Designing a minibinder for a Comamonas DUF3077 protein

The target is a DUF3077 domain-containing protein from Comamonas.

Target sequence: MNMPSDEIFIQVQELSNKLLQVLGNAETGIALNALMTAYLNAAKQRGCLDQVARACNAMASAADMLQAEIRNQSAQMPEADALPPSYLH

Starting binder: PPAAAAAASSPMRRAVLRRLRELFRRRGGRPGDPRLLRALEQFVVESGYTDNELLQFYMFVSVVLD

Folding the sequences together gives this model.
């Protein structure tokens, strides 16, 4: 059952799949940089450059949380409260 | 910046929370998953994040973990 907000996730995934087909077997560094360059060009063309830093920060926050959890499991650390901070504005 | 309390949470925020919980349910309870899910949920519910930022956050997590 698709909710209205679910359409956005589906459309993003469908476009992503088409982009991956265009990349084919291109060398990894070229493929990743081509995608990032296209992201920046699309943001510029659509007047969204002012949002790029915050969007990238959201992805970096996810990466930090995932990486921190992998390190905790590998090190068998005691439960430390050094995990991502909770913030209220 | 909008500092309004989003107590009723946007449809995007609710959708991201639901998708995160479903993603972790499909993972089958790996060690550390409850702590990781809790941290991800906390990021999603904190004020000040737009729908676009939440979408980007979820897609990253989904691609890495799925």
């Amino acid at each position: 059952m698709n909710m209205p907000s679910d359409e956005i996730f589906i459309q993003v995934q469908e476009l992503s799949n088409k982009l991956l087909q265009v990349l084919g077997n291109a060398e990894t560094g070229i493929a990743l940089n081509a995608l990032m360059t296209a992201y920046l060009n699309a943001a510029k063309q659509r007047g969204c450059l002012d949002q790029v830093a915050r969007a990238c920060n959201a992805m970096a926050s996810a990466a930090d949380m995932l990486q921190a959890e992998i390190r905790n499991q590998s090190a068998q650390m005691p439960e430390a409260d050094a995990l991502p901070p909770s913030y209220l504005h | 910046p909008p500092a309004a309390a989003a107590a009723a949470s946007s449809p995007m925020r609710r959708a991201v929370l639901r998708r995160l919980r479903e993603l972790f349910r499909r993972r089958g309870g790996r060690p550390g998953d409850p702590r990781l899910l809790r941290a991800l949920e906390q990021f999603v519910v904190e004020s000040g994040y737009t729908d676009n930022e939440l979408l980007q956050f979820y897609m990253f997590v989904s691609v890495v973990l799925d």

All structures and outcomes here come from computation, not from experiment.

The first trial changes the binder's Met59, in helix 4, to Phe, and predicted affinity stays about the same. The methionine rests against the target's Val12, while the aromatic ring reaches both Val12 and Phe9. That extra hydrophobic contact brings no clear benefit here, so the starting design remains the current lead.

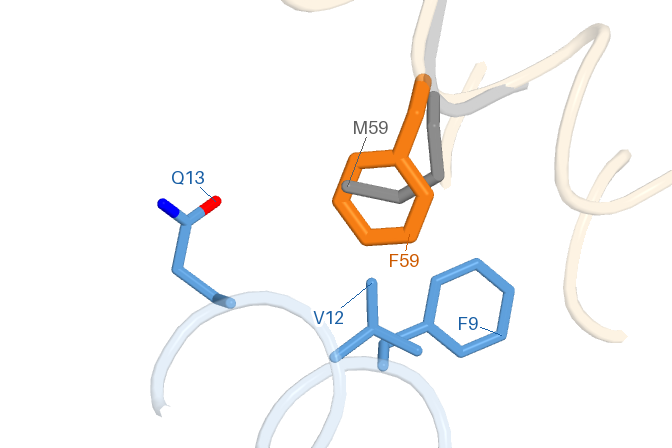
Binder Met59 to Phe, with the old side chain in gray, the new one in orange and the target's Phe9, Val12 and Gln13 in blue. Throughout, dashed lines are the polar contacts of just the one model drawn; the text counts only contacts that most of the models share.

Trial 2 combines Arg19 to His, Arg35 to His, Gln42 to Arg and Met59 to Lys. The variant is expected to bind about as well as the current lead and is not kept. The original arginines form salt bridges with the target's Asp6 and Glu69, respectively, which a mostly neutral histidine is less able to do. The variant cannot be placed reliably on the target, so the fate of those pairs is unknown.

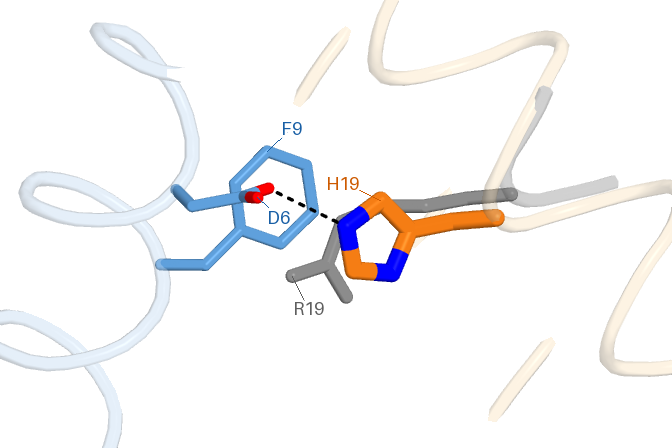
Binder Arg19 to His beside the target's Asp6 and Phe9.

With Leu36 to Ile, Glu53 to Lys, Phe57 to Lys and Leu65 to Ile in trial 3, predicted affinity decreases. In the current lead, Glu53 pairs with the target's Arg54, Phe57 covers its Ala58, Ala62 and Met65, and both leucines touch its Leu66. The new arrangement is uncertain, but one lysine would face a like charge and the other a nonpolar patch, either of which could hurt.

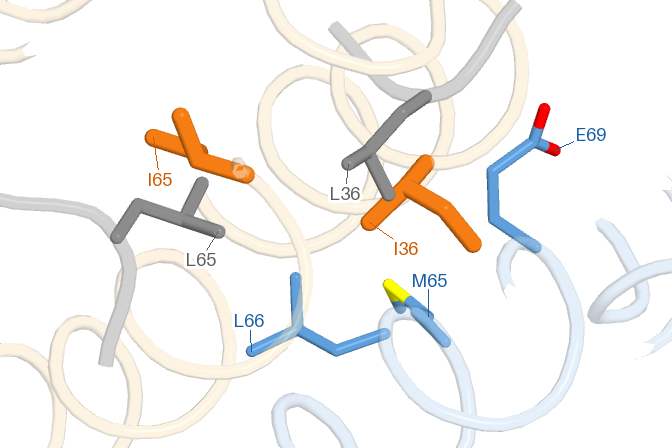
Binder Leu36 to Ile and Leu65 to Ile, overlaid on the earlier pose near the target's Met65, Leu66 and Glu69.

Trial 4 makes Val16 to Leu, Glu46 to Met, Leu55 to Trp and Phe60 to Tyr, and the result is expected to be a weaker binder. Val16 and Leu55 originally sit against the target's Phe9, and Phe60 lies across its Met59, Ala62, Ala63 and Leu66. Larger side chains may crowd these sites, though there is no dependable model of the complex to confirm it.

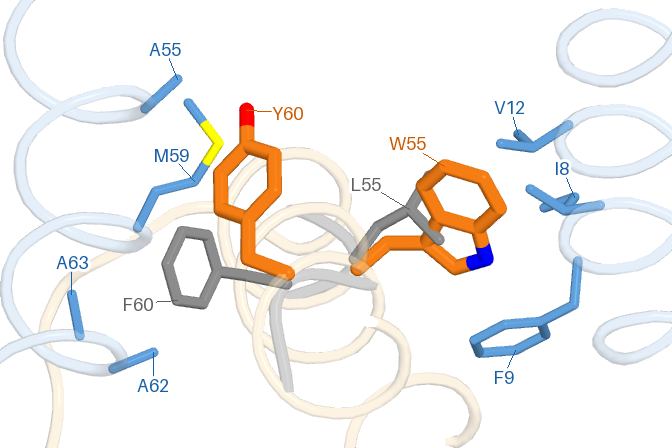
Binder Leu55 to Trp and Phe60 to Tyr, overlaid on the earlier pose with target residues including Ile8, Phe9, Met59 and Ala62.

Trial 5 changes only the binder's Met59 to Ser, leaving predicted affinity essentially unchanged. The short, polar serine gives up the contact with the target's Val12 and finds no lasting replacement. This suggests that the methionine contributes little in the starting design, which is still the current lead.

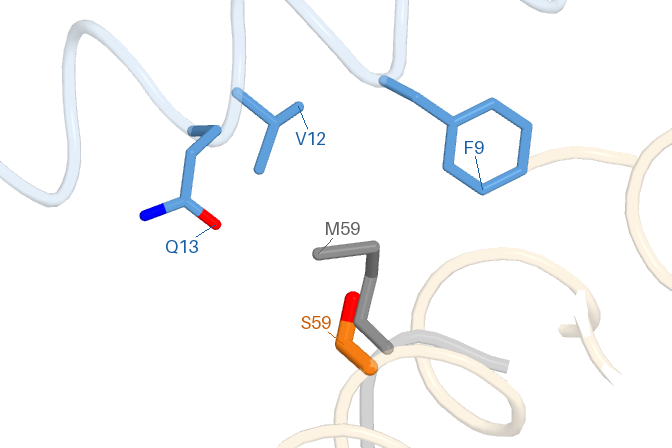
Binder Met59 to Ser near the target's Phe9, Val12 and Gln13.

In trial 6, Arg18 to Leu, Arg19 to Glu and Phe43 to Ile together decrease predicted affinity. Both arginines, in helix 2, form salt bridges with the target's Asp6, while Phe43 meets its Ala58, Ser61 and Met65. Removing both positive charges and putting an acid near Asp6 is a plausible cause, but the variant's placement is unclear and the lost ring may matter too.

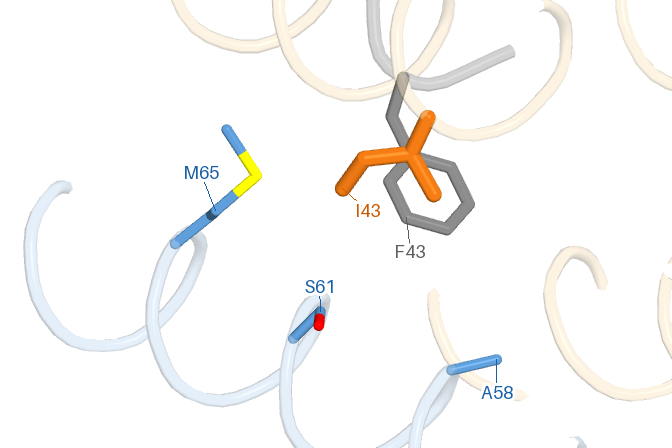
Binder Phe43 to Ile with the target's Ala58, Ser61 and Met65.

Trial 7 brings Arg18 to Asn, Leu36 to Phe, Gln42 to Ser and Gly48 to Glu. Predicted affinity hardly moves, and the current lead stays. Asparagine cannot keep Arg18's salt bridge to the target's Asp6, and phenylalanine adds bulk where Leu36 meets the target's Met65 and Leu66. With the binding geometry unresolved, contacts do not explain why this is tolerated.

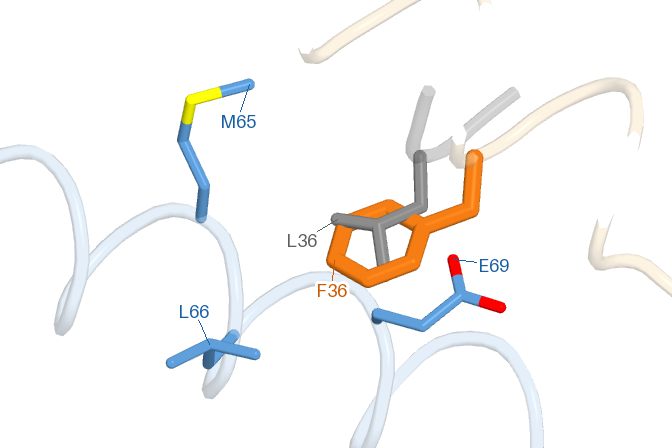
Binder Leu36 to Phe near the target's Met65, Leu66 and Glu69.

Trial 8 combines Arg19 to His, Phe43 to His and Ser62 to Lys, and predicted affinity increases. His19 replaces the salt bridge to the target's Asp6 with a hydrogen bond and still leans on its Phe9, a double role that suits a polar ring. His43 keeps only the target's Met65 among its former partners, and Lys62 just grazes the target's Gln13. Elsewhere, binder Phe57 gains target Ser61, binder Leu36 loses target Met65, and the Gly48 backbone loses its hydrogen bond to target Arg54. These mixed changes do not clearly explain the gain. All three substitutions enter the current lead.

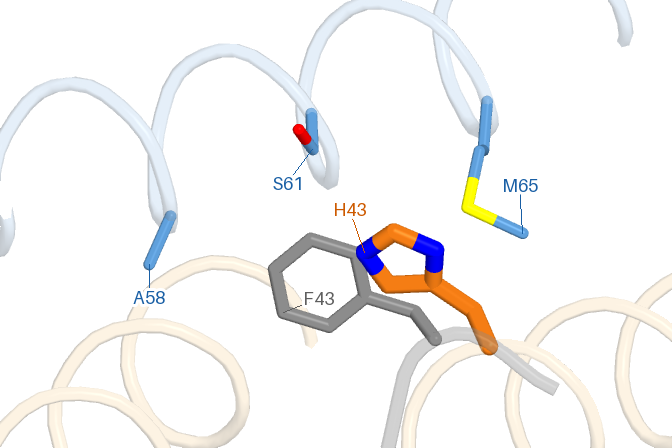
Binder Phe43 to His with the target's Ala58, Ser61 and Met65.

Val16 to Leu, Arg30 to Ser and Glu53 to Tyr make up trial 9, which is expected to give a much weaker binder. Tyrosine cannot supply the negative charge that Glu53 offers the target's Arg54, and leucine may fit less well than Val16 against the target's Phe9. Both explanations are tentative, since no trustworthy bound structure emerges.

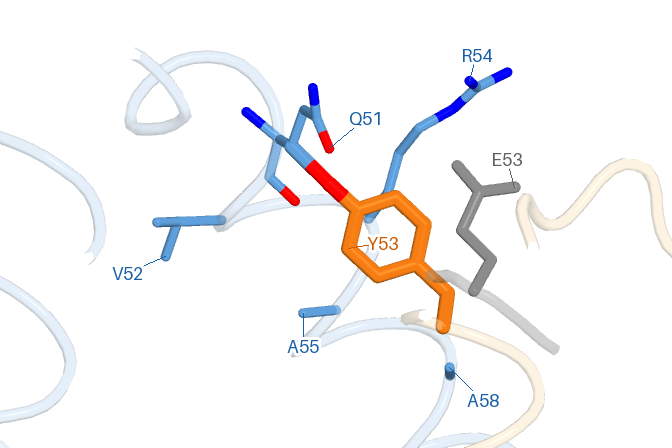
Binder Glu53 to Tyr among target residues including Gln51, Arg54 and Ala58.

Trial 10 applies Met59 to Phe to the current lead, and predicted affinity increases. Both side chains touch the target's Phe9 and Val12, but the broad, rigid ring may fit that patch more snugly, and binder Leu55 now also reaches target Ile8. The same substitution makes no clear difference in the first trial, so its value appears to depend on the surrounding sequence. Phe59 is carried forward.

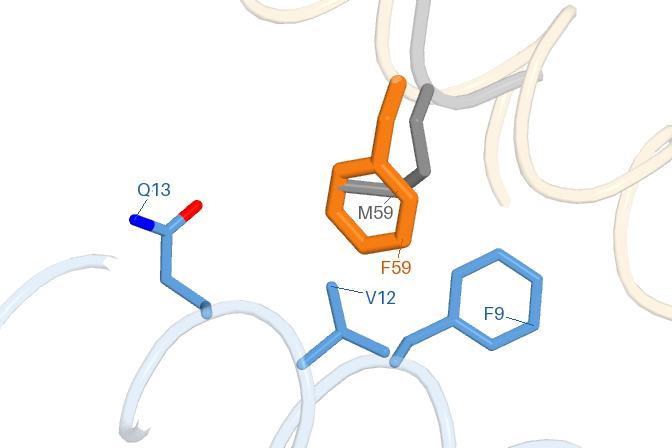
Binder Met59 to Phe beside the target's Phe9, Val12 and Gln13.

Trial 11 restores three starting residues through His19 to Arg, Phe59 to Met and Lys62 to Ser. Predicted affinity decreases. Arg19 recovers its salt bridge with the target's Asp6, but the methionine only skims the target's Phe9, Val12 and Gln13, and Ser62 has no stable partner. The regained charge pair apparently cannot make up for looser contact along helix 4.

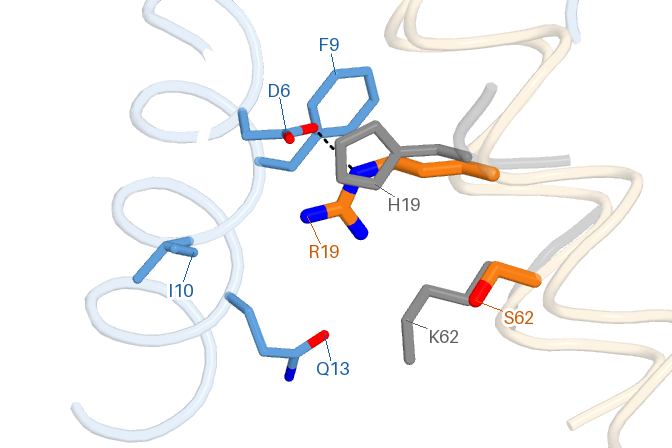
Binder His19 to Arg and Lys62 to Ser with the target's Asp6, Phe9, Ile10 and Gln13.

After Val45 to Leu in trial 12, predicted affinity is much as before. Neither side chain at this helix 3 position consistently touches the target, which probably explains the result, although binder Glu53 loses a contact with target Ala58. The current lead keeps its valine.

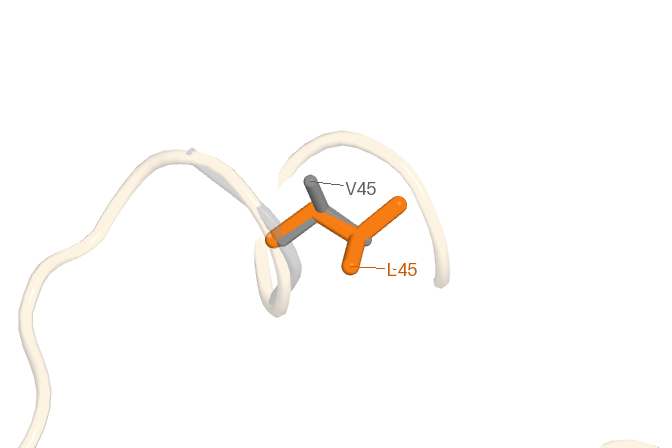
Binder Val45 to Leu, with no target residue near enough to be drawn.

Trial 13 introduces Gly32 to Phe, Phe57 to Val and Phe59 to Trp, and predicted affinity decreases sharply. Gly32 lies in a loop that brushes the target's Glu69 and Gln73, where a ring could be hard to accommodate. Valine would cover less of the target's Ala58, Ala62 and Met65 than Phe57 does, and tryptophan may be too large beside its Phe9 and Val12. How this variant docks is uncertain, and the effects cannot be separated.

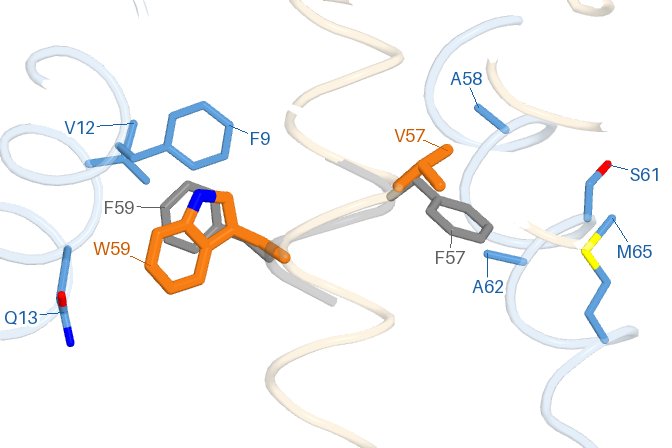
Binder Phe59 to Trp and Phe57 to Val with target residues including Phe9, Val12, Ala62 and Met65.

Trial 14 makes Arg35 to Met, Thr50 to Asp, Gln56 to Met and Phe60 to Thr, giving what is expected to be a stronger binder. Asp50, at a previously unengaged loop position, joins Glu53 in pairing with the target's Arg54. Where Gln56 touches only the target's Ala55, the nonpolar Met56 spreads over its Ala55, Ala58 and Met59. The smaller Thr60 retains target Met59 and Ala62 but releases Ala63 and Leu66, while binder Met12, Val61 and Val64 pick up target Ile8, Leu66 and Ile70, respectively.

Other contacts disappear: binder positions 35 and 36 let go of target Glu69, Phe57 leaves target Ala58, and the Pro31 backbone no longer bonds to target Gln73. The new charge pair and redistributed packing seem to outweigh these losses, though no substitution is isolated. All four pass into the current lead.

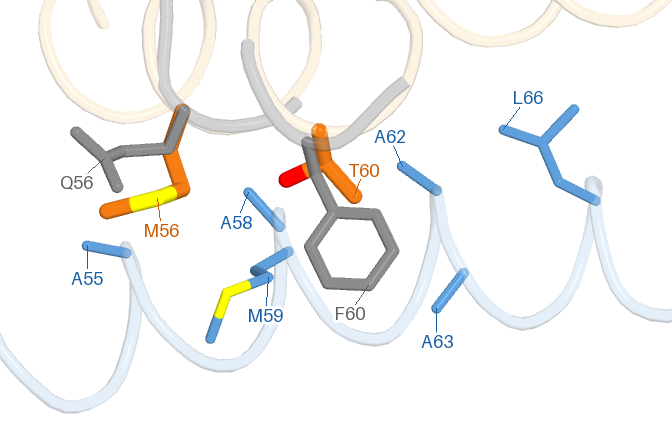
Binder Phe60 to Thr and Gln56 to Met facing target residues including Ala55, Ala58, Met59 and Ala62.

In trial 15, Met35 to Arg, Leu40 to Phe and Gln42 to Glu decrease predicted affinity. Arg35 again bridges to the target's Glu69, Pro31 and Leu36 recover their lost contacts, and Glu42 stays off the interface. Phe40 extends from the target's Met65 onto Leu66, but binder Leu36 and Val61 lose that leucine, and Val64 loses target Ile70. This hydrophobic packing may be worth more than the restored polar contacts.

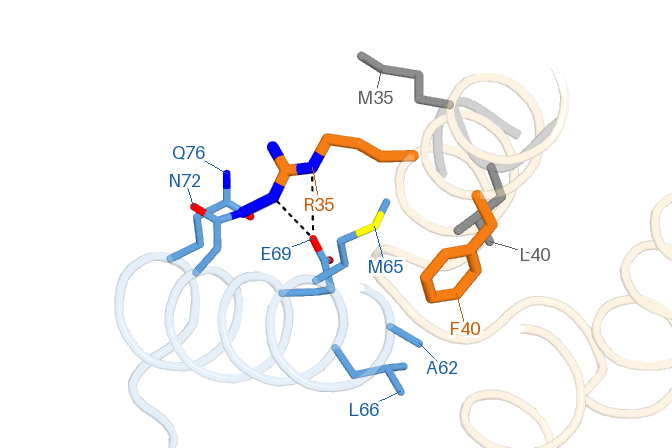
Binder Leu40 to Phe and Met35 to Arg near target residues including Met65, Leu66 and Glu69.

Trial 16 combines His19 to Arg, Met56 to Phe, Thr60 to Val and Lys62 to Ser. A weaker binder is expected. Arg19 forms a salt bridge with the target's Asp6, Phe56 trades target Ala58 for Tyr39, Val60 keeps the threonine's partners, and Ser62 drops the light touch on target Gln13. The contacts offer no obvious cause, although the reversions at 19 and 62 also accompany the decrease in trial 11.

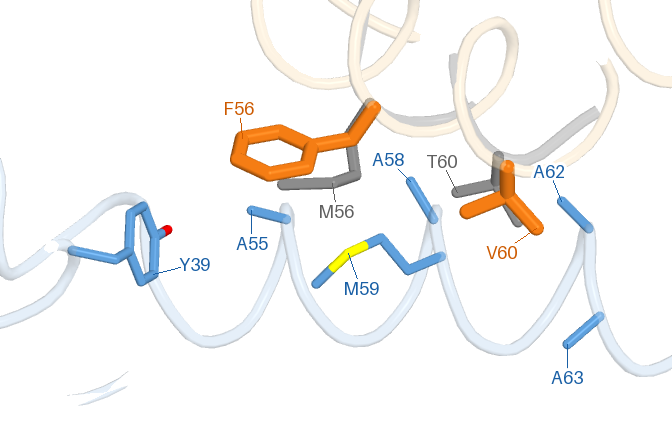
Binder Met56 to Phe and Thr60 to Val with target residues including Tyr39, Ala55, Met59 and Ala62.

Trial 17 makes Leu40 to Phe alone, and predicted affinity decreases. As in trial 15, the ring adds the target's Leu66 to its Met65 contact, while binder Leu36 and Val61 lose Leu66 and Val64 loses target Ile70. This substitution is therefore enough to produce those losses, probably because its bulk holds neighboring side chains away from the target.

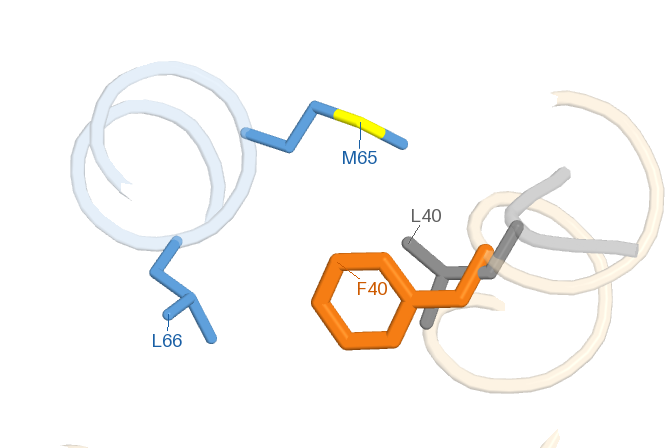
Binder Leu40 to Phe beside the target's Met65 and Leu66.

The best design overall comes from trial 14 and is expected to be a much stronger binder than the start. It carries Arg19 to His, Arg35 to Met, Phe43 to His, Thr50 to Asp, Gln56 to Met, Met59 to Phe, Phe60 to Thr and Ser62 to Lys.

Final binder: PPAAAAAASSPMRRAVLRHLRELFRRRGGRPGDPMLLRALEQHVVESGYDDNELLMFYFTVKVVLD

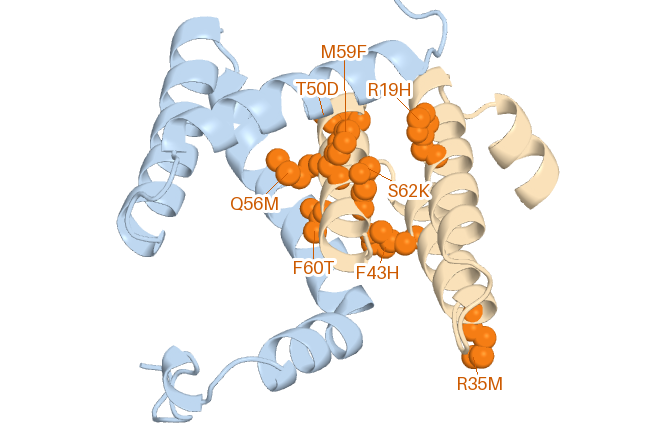
The final complex, with the target in pale blue, the binder in pale orange and side chains that differ from the start as orange spheres.

The predictions favor a binder that closely covers two hydrophobic areas of this target. The first, formed by the target's Ile8, Phe9 and Val12, takes nonpolar and aromatic side chains from binder Met12, Ala15, Val16, Leu55, Tyr58 and Phe59. Phe59 is the only substitution to raise predicted affinity as a single step, and it does so with His19, His43 and Lys62 already present. The second runs along the target from Ala55 to Ile70. There the favored binder lays Met56, Phe57 and Thr60 over the alanine-rich stretch, Leu40 and His43 against target Met65, and the aliphatic Leu36, Val61, Val64 and Leu65 around target Leu66.

At the polar edges, the predictions favor acids at binder positions 50 and 53 facing the target's Arg54, and hydrogen bond donors such as Arg18 and His19 facing its Asp6, while a salt bridge to its Glu69 appears dispensable. They disfavor phenylalanine at binder position 40, where one new contact comes at the expense of several others. Less certainly, because the evidence comes from combined substitutions, they also argue against removing the binder's acid at 53 or ring at 57, placing an acid at 19, or putting tryptophan at 55 or 59.